# Fitting a minibinder to LicT

How do you bind a surface where oily and aromatic side chains lie among charged ones? Covering the oily groups pays, but any charge stripped of water needs a new partner. That was the problem posed by this site on the transcription antiterminator LicT.

Here was the target: MTYHLVNAKSDVAQVQETIQITNLINGIIDIIQLQYSMQLDTSSFNYSRFISHLRILLVRFLRNKHRDEAPLDPAMLGFMKIKYSKAYETADRIAIYLQAKMNWTLDTDDKFYLVLHIWRVTSRQEN

And here was the starting binder, 64 residues with two helices joined by a loop: MSEELRELFERLAEFLVEYAKQLKNRVGMSDPRRRVQLRDMLEILEEMLEEEEREERRRRRRRQ

The two are predicted to dock like this:
């Protein structure tokens, strides 16, 4: 009996988690599309890879998991701010959105990761 | 081509090497998800460098 009850609760929690992540991803994509005045190609490999990595990031925050390692040197993000300023600004807007909606604080690694993926999905849509 | 652009490429290459070292030195390299993230980051940085080289070639052709 306990096995069946625990599994049923786990399945419901998993469904609710998936719905919440999907809503957050939709908000993130909206921010990118607004910032770049474009529609992202949802059939591209770069889009699919970005979505997969977004899910990993968001699940970590939903499950309150912490990385055991120190954040990367902020100087790496500083270079991106100068050279890839639009991707950096977009990543910063996403960080603000997640802070406001969920009270999550993205670290330097999270922002750096977003900058790279935003650049690729907006600059390198599958040819 | 400007010396500024050449210097930028050199800085990006140094950045890639240093960043890869920092990621590999993190204890989380045993985590399969973290290894995938590292590989993807390095891949994107390489693509950024390739795009900078393509932009430089396009600028040279336009000036000619």
């Amino acid at each position: 009996m306990t096995y069946h009850l625990v599994n049923a609760k786990s399945d419901v929690a998993q469904v609710q988690e998936t719905i919440q992540i999907t809503n957050l991803i939709n908000g993130i994509i909206d921010i990118i599309q607004l910032q770049y005045s474009m529609q992202l190609d949802t059939s591209s490999f770069n889009y699919s890879r970005f979505i997969s990595h977004l899910r990993i990031l968001l699940v970590r925050f939903l499950r309150n998991k912490h990385r055991d390692e120190a954040p990367l040197d902020p100087a790496m993000l500083g270079f991106m701010k100068i050279k890839y300023s639009k991707a950096y600004e977009t990543a910063d807007r996403i960080a603000i959105y997640l802070q406001a909606k969920m009270n999550w604080t993205l670290d330097t690694d999270d922002k750096f990761y977003l900058v790279l993926h935003i650049w690729r999905v907006t600059s390198r849509q599958e040819n | 081509m400007s010396e500024e652009l050449r210097e930028l490429f050199e800085r990006l290459a140094e950045f890639l090497v240093e960043y890869a070292k920092q990621l590999k030195n993190r204890v989380g390299m045993s985590d399969p998800r973290r290894r995938v993230q590292l590989r993807d980051m390095l891949e994107i940085l390489e693509e950024m460098l390739e795009e900078e080289e393509r932009e430089e070639r396009r600028r040279r052709r336009r000036r000619q």

All structures and outcomes were computed rather than measured, so take every effect on binding as a prediction. Each mutant was made from the best design so far, and only improvements were carried forward.

## Gln22Val

With Gln22Val, binding was likely to be comparable to that of the starting design. Neither side chain at this first-helix position kept steady contact with the target, and glutamine stayed.

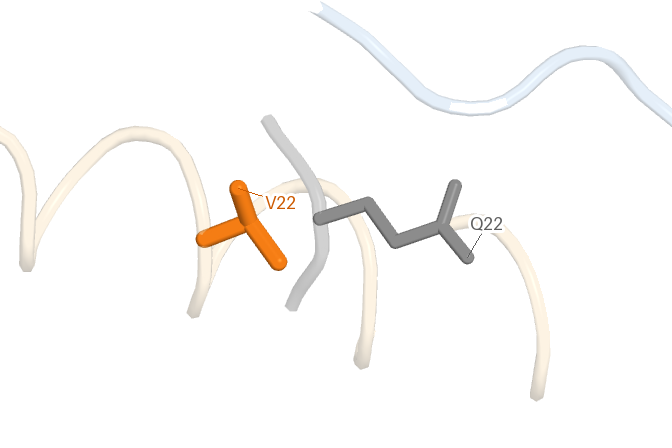
Gln22Val, with the old side chain gray and the new orange; target residues, blue in other close-ups, were too distant to draw. The close-ups each come from a single predicted structure, whose polar contacts are dashed; the description keeps to bonds found in a majority of the models.

## Tyr19Ile

Predicted binding by the Tyr19Ile mutant surpassed that of the best design so far. On the first helix, tyrosine had rested against the target's Leu72, whereas isoleucine met Met76. The binder's Phe15 also reached target Phe79, and its Asp31 gained a backbone hydrogen bond to target Glu69. Perhaps the smaller side chain let the helix settle better. Ile19 was kept.

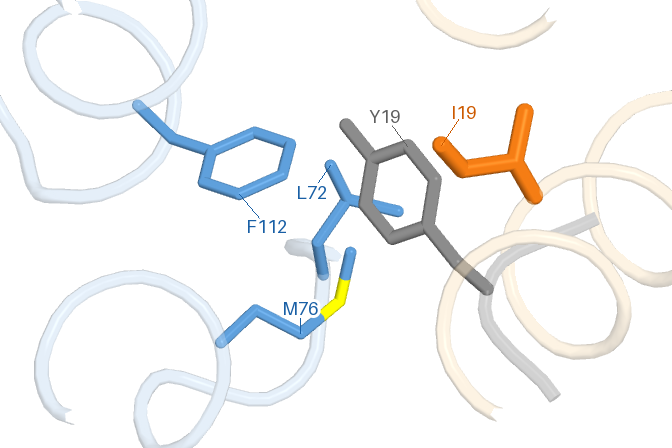
Tyr19Ile with target Leu72, Met76 and Phe112.

## Glu47Lys

Glu47Lys appeared detrimental to predicted binding. This second-helix position still lay against the target's Trp119 but lost its salt bridge to Arg120. The likely cost was offering that arginine another positive charge.

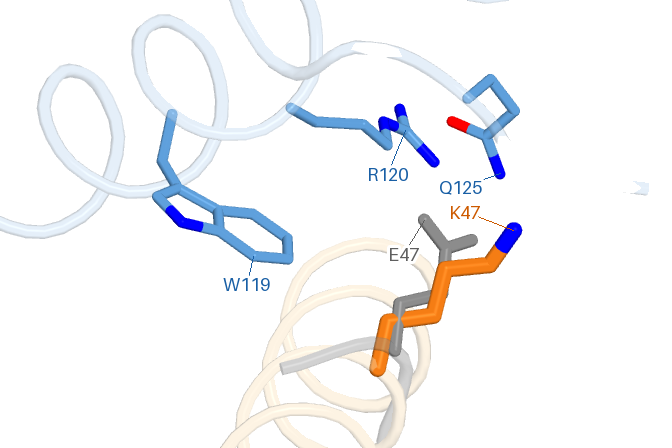
Glu47Lys with target Trp119, Arg120 and Gln125.

## Phe15Ile and Val36Ile

With Phe15Ile and Val36Ile, binding was expected to be about the same. The first-helix phenylalanine had touched the target's Met76, Phe79, Met80 and Phe112; isoleucine kept only Phe79. Position 36 grazed target His53 either way. New contacts from the binder's Ile19 and Leu23 may have compensated.

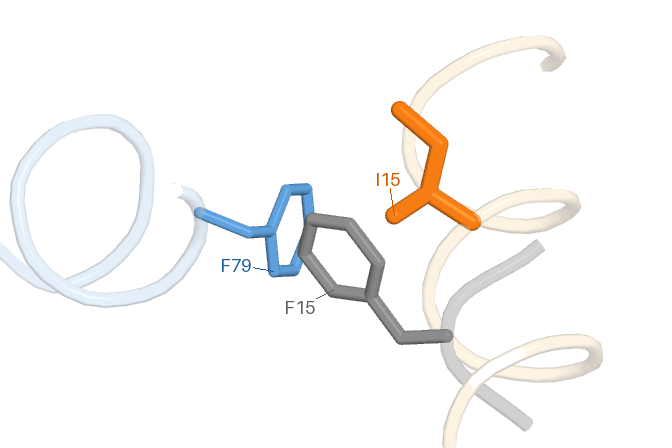
Phe15Ile with target Phe79.

## Ile44Thr and Glu47Gly

Modelled binding with Ile44Thr and Glu47Gly trailed far behind that of the best design so far. On the second helix, Ile44 had nestled among the target's Leu116, His117, Trp119 and Arg120. Threonine hydrogen-bonded to Arg120 but lost His117, while glycine gave up the Arg120 salt bridge and most contact with Trp119. Either loss could have mattered.

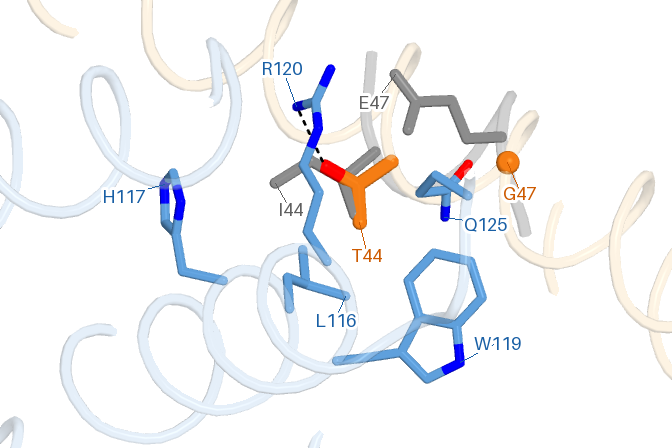
Ile44Thr and Glu47Gly with target Leu116, His117, Trp119 and Arg120.

## Gln37Gly and Glu52Tyr

Together, Gln37Gly and Glu52Tyr appeared harmful to computed binding. Glycine, which also tends to weaken helices, scarcely reached the target's Tyr113, where glutamine had rested. Position 52 traded a hydrogen bond to target Tyr84 for contact with Lys83, and the binder shifted.

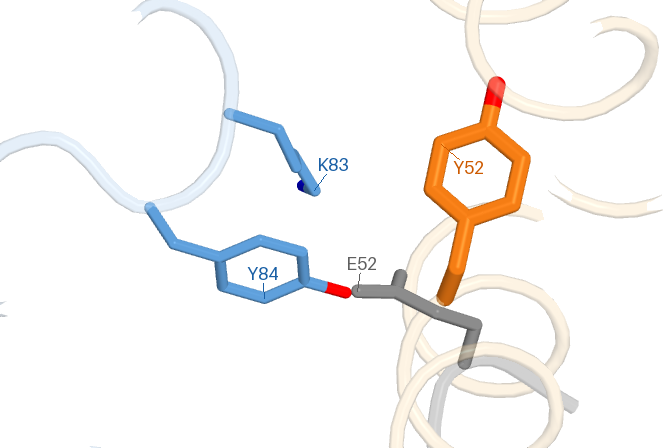
Glu52Tyr with target Lys83 and Tyr84.

## Ile44Trp

With Ile44Trp, binding was predicted to be far poorer. The mutant could not be placed reliably, so its contacts offered no explanation. Plausibly, tryptophan was too bulky for the space isoleucine had filled.

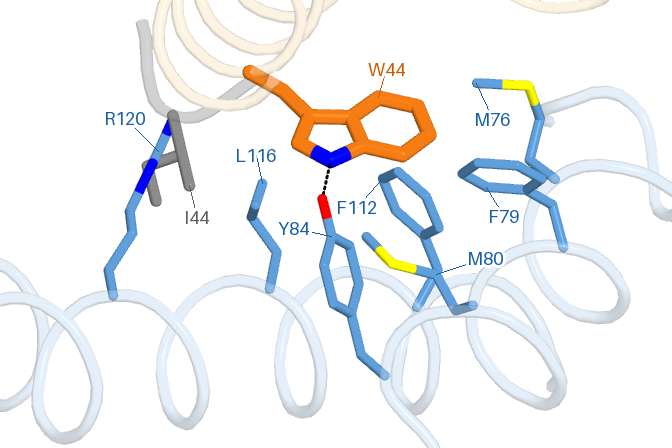
Ile44Trp with target residues including Phe112, Leu116 and Arg120.

## Ser30Ala and Arg58Tyr

Predicted binding with Ser30Ala and Arg58Tyr fell short of the best design so far. The binder's loop lost its backbone hydrogen bonds to target Glu69, while position 58 made no lasting contact before or after. That pointed to the loop, although neither substitution was tested alone.

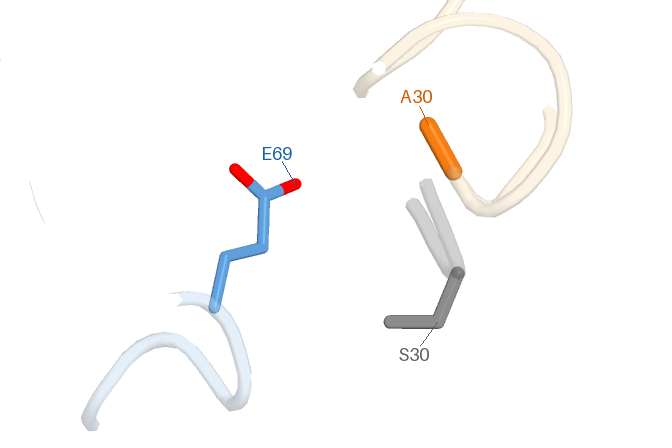
Ser30Ala with target Glu69.

## Leu12Val and Ile44Ser

Leu12Val with Ile44Ser appeared severely detrimental to modelled binding. Valine kept the target's Phe79 and added Lys83. Serine hydrogen-bonded to target Arg120 but retained close packing only with Leu116. As with threonine, a hydrogen bond seemed a poor exchange for isoleucine's nonpolar bulk.

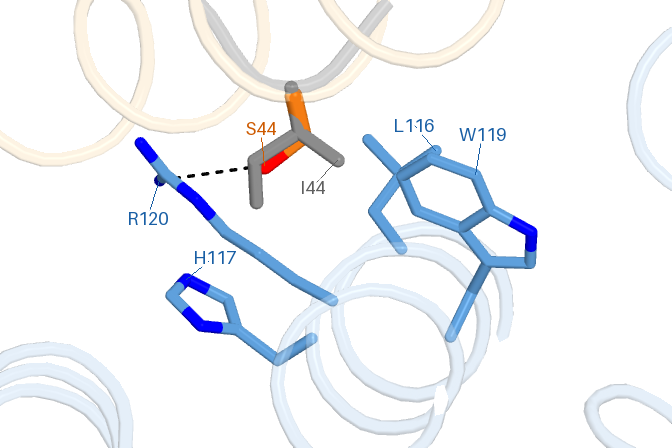
Ile44Ser with target Leu116, His117, Trp119 and Arg120.

## Gln37Asn and Glu47Asp

With Gln37Asn and Glu47Asp, binding was expected to be much poorer. Notice that each side chain kept its chemistry but became one carbon shorter. Position 37 lost the target's Tyr113, and position 47 its salt bridge to Arg120, suggesting that reach mattered as well as charge.

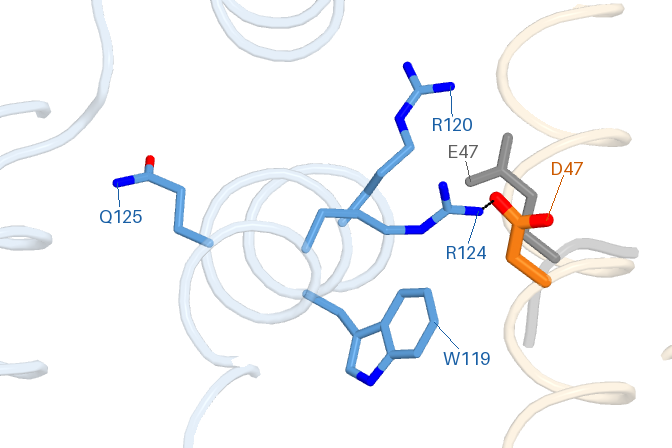
Glu47Asp with target Trp119, Arg120 and Arg124.

## Phe15Thr and Arg33Glu

Computed binding with Phe15Thr and Arg33Glu exceeded that of the best design so far. Threonine kept only the target's Phe79, while the binder's Ile19 and Leu23 gained target Phe79 and Met76, respectively. Similar repacking had accompanied Phe15Ile without a gain. Position 33 touched target Ile56 either way, but an acid may have better suited the target's nearby basic residues. The credit could not be divided, and both were kept.

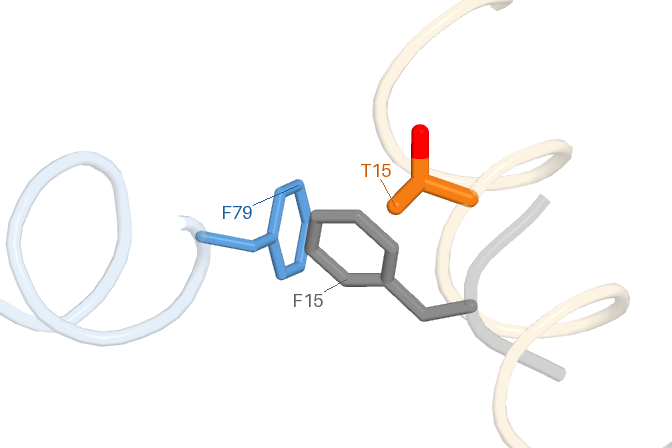
Phe15Thr with target Phe79.

## Ile19Val and Leu23Gln

Ile19Val with Leu23Gln appeared unfavorable for predicted binding. These first-helix positions lost their hold on the target's Leu72, Met76 and Phe79, and the binder moved. A smaller side chain and a polar one presumably covered that oily patch less well.

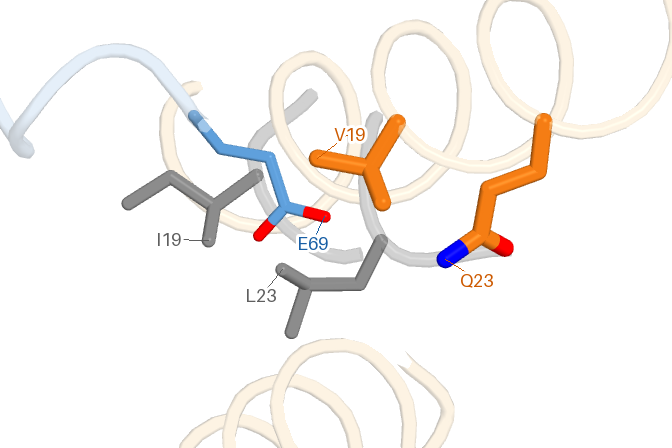
Ile19Val and Leu23Gln with target Glu69.

## Leu45Lys

With Leu45Lys, binding was predicted to be far weaker. Lysine, on the second helix, still met the target's Leu116, but the first helix lost contacts with target Met76 and Phe79. A charge in such nonpolar surroundings probably disturbed the wider fit.

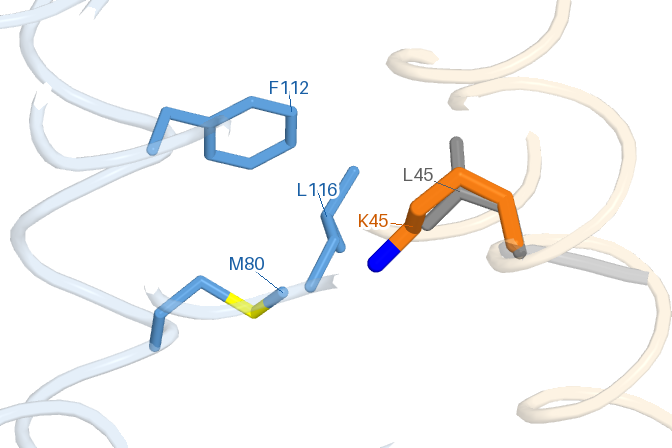
Leu45Lys with target Met80, Phe112 and Leu116.

## Asp40Tyr and Glu52Met

Modelled binding with Asp40Tyr and Glu52Met resembled that of the best design so far. Aspartate had formed salt bridges to the target's Arg49 and Arg120 and hydrogen bonds to His53, Tyr113 and His117. Tyrosine lay against Arg49 and His53, hydrogen-bonding to the former, while methionine met target Lys83. New packing may have offset the lost polar network.

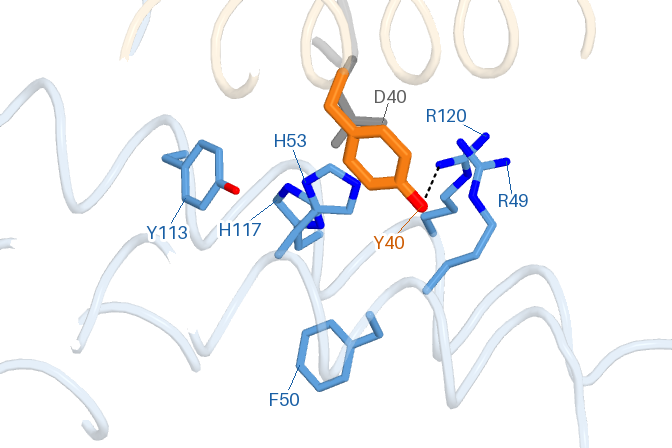
Asp40Tyr with target Arg49, His53, Tyr113, His117 and Arg120.

## Ser30Arg and Val36Tyr

Ser30Arg with Val36Tyr appeared highly damaging to computed binding. The loop lost serine's hydrogen bond to target Glu69, and tyrosine merely brushed target Arg49. The binder shifted, perhaps to accommodate the larger side chains, and shed contacts with target Met76 and Phe79.

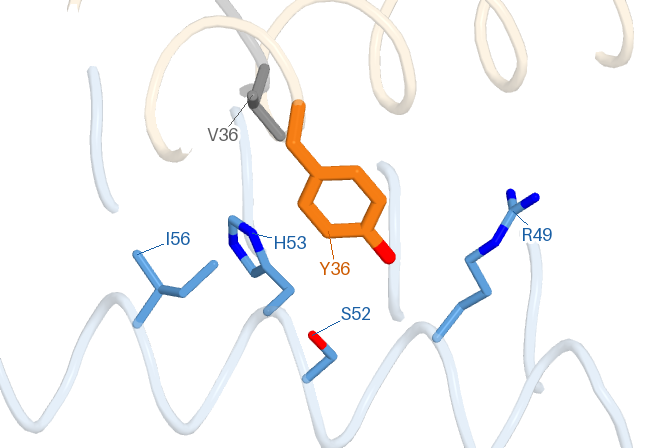
Val36Tyr with target Arg49, Ser52, His53 and Ile56.

## Leu23Val and Arg26His

With Leu23Val and Arg26His, binding was expected to be poorer. Valine hardly reached leucine's partners, target Leu72 and Met76. Histidine kept Leu72 but lost arginine's hydrogen bonds to the target backbone at Ala70 and Pro71. Both replacements may have been too short.

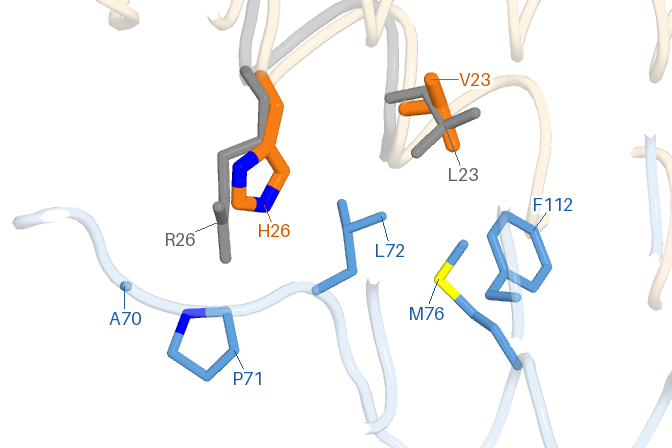
Leu23Val and Arg26His with target Ala70, Pro71, Leu72 and Met76.

## Ser30Thr and Met41Leu

Predicted binding with Ser30Thr and Met41Leu lagged far behind that of the best design so far. Threonine lost the hydrogen bond to target Glu69, and leucine kept target Tyr113 and Leu116 but lost Phe112. Branching may have fitted poorly at either position.

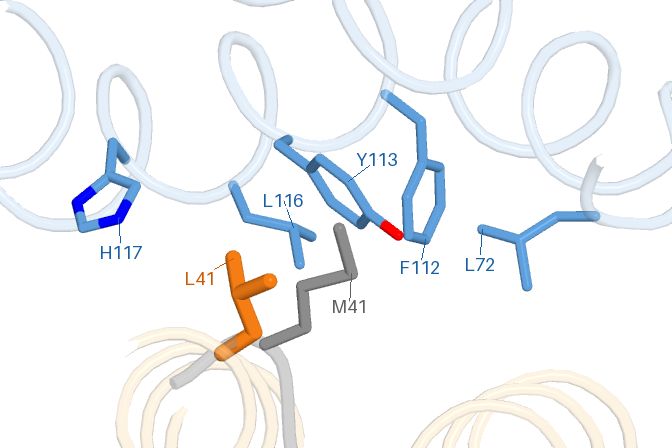
Met41Leu with target Phe112, Tyr113 and Leu116.

## Leu12Phe and Met48Gln

Leu12Phe with Met48Gln appeared strongly detrimental to modelled binding. Phenylalanine kept the target's Phe79 and exchanged Lys83 for Ile82. Glutamine kept target Tyr84 and Trp119 but lost Met80 and Leu116, oily partners that probably suited methionine better than an amide.

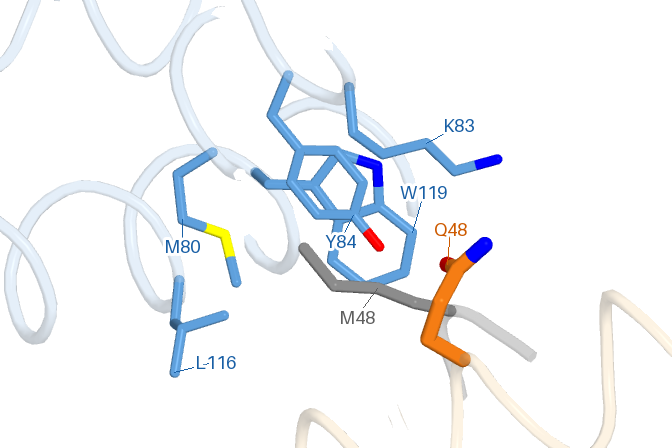
Met48Gln with target Met80, Tyr84, Leu116 and Trp119.

## Asp31Pro and Arg34Lys

With Asp31Pro and Arg34Lys, binding was predicted to be better. Proline gave up a backbone hydrogen bond to target Glu69, but removed a negative charge beside it and may have stiffened the loop. Lysine kept the salt bridge to target Asp109, lost the one to Glu69, and sat near Arg60 instead of Arg67. Reduced repulsion was one possible explanation, and both substitutions were kept.

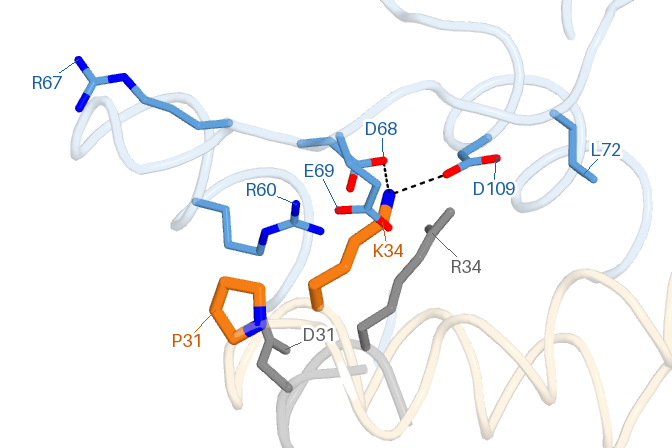
Asp31Pro and Arg34Lys with target Arg60, Arg67, Glu69 and Asp109.

## Tyr19Ile, Phe15Thr, Arg33Glu, Asp31Pro and Arg34Lys together

These substitutions made up the best design overall, which had a confidently modelled interface and was predicted to bind far better than the start.

Here was its sequence: MSEELRELFERLAETLVEIAKQLKNRVGMSPPEKRVQLRDMLEILEEMLEEEEREERRRRRRRQ

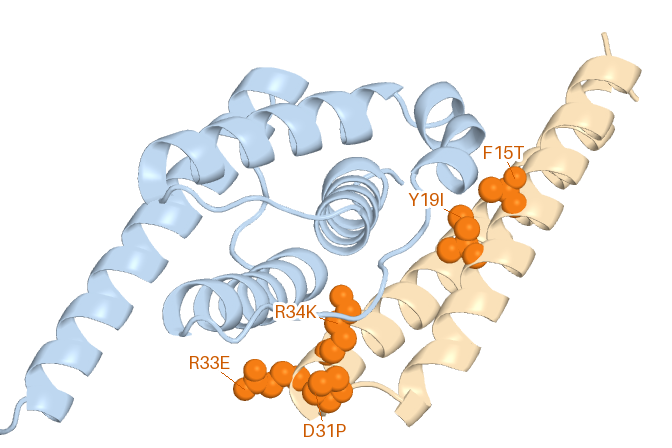
The whole complex, with the target pale blue, the binder pale orange and the substituted side chains as orange spheres.

So what did LicT want? The predictions favored a nonpolar stripe on the binder's second helix, with Met41, Ile44, Leu45 and Met48 gathered around target Leu116. Beside it, they favored glutamate at 47, long enough to reach target Arg120, and glutamine at 37 against target Tyr113. On the first helix, Ile19 and Leu23 covered the oily patch around target Leu72, while the binder's Arg26, Ser30 and Lys34 supplied partners for target Glu69 and Asp109. Binder positions 15, 22 and 40 seemed more forgiving.

Much of this came from paired substitutions, so the clearest things to avoid were tryptophan at 44 and lysine at 45 or 47. More tentatively, the predictions favored keeping polar groups out of the stripe, leaving Ser30 alone, and preserving the length of side chains at 23, 26, 37 and 47.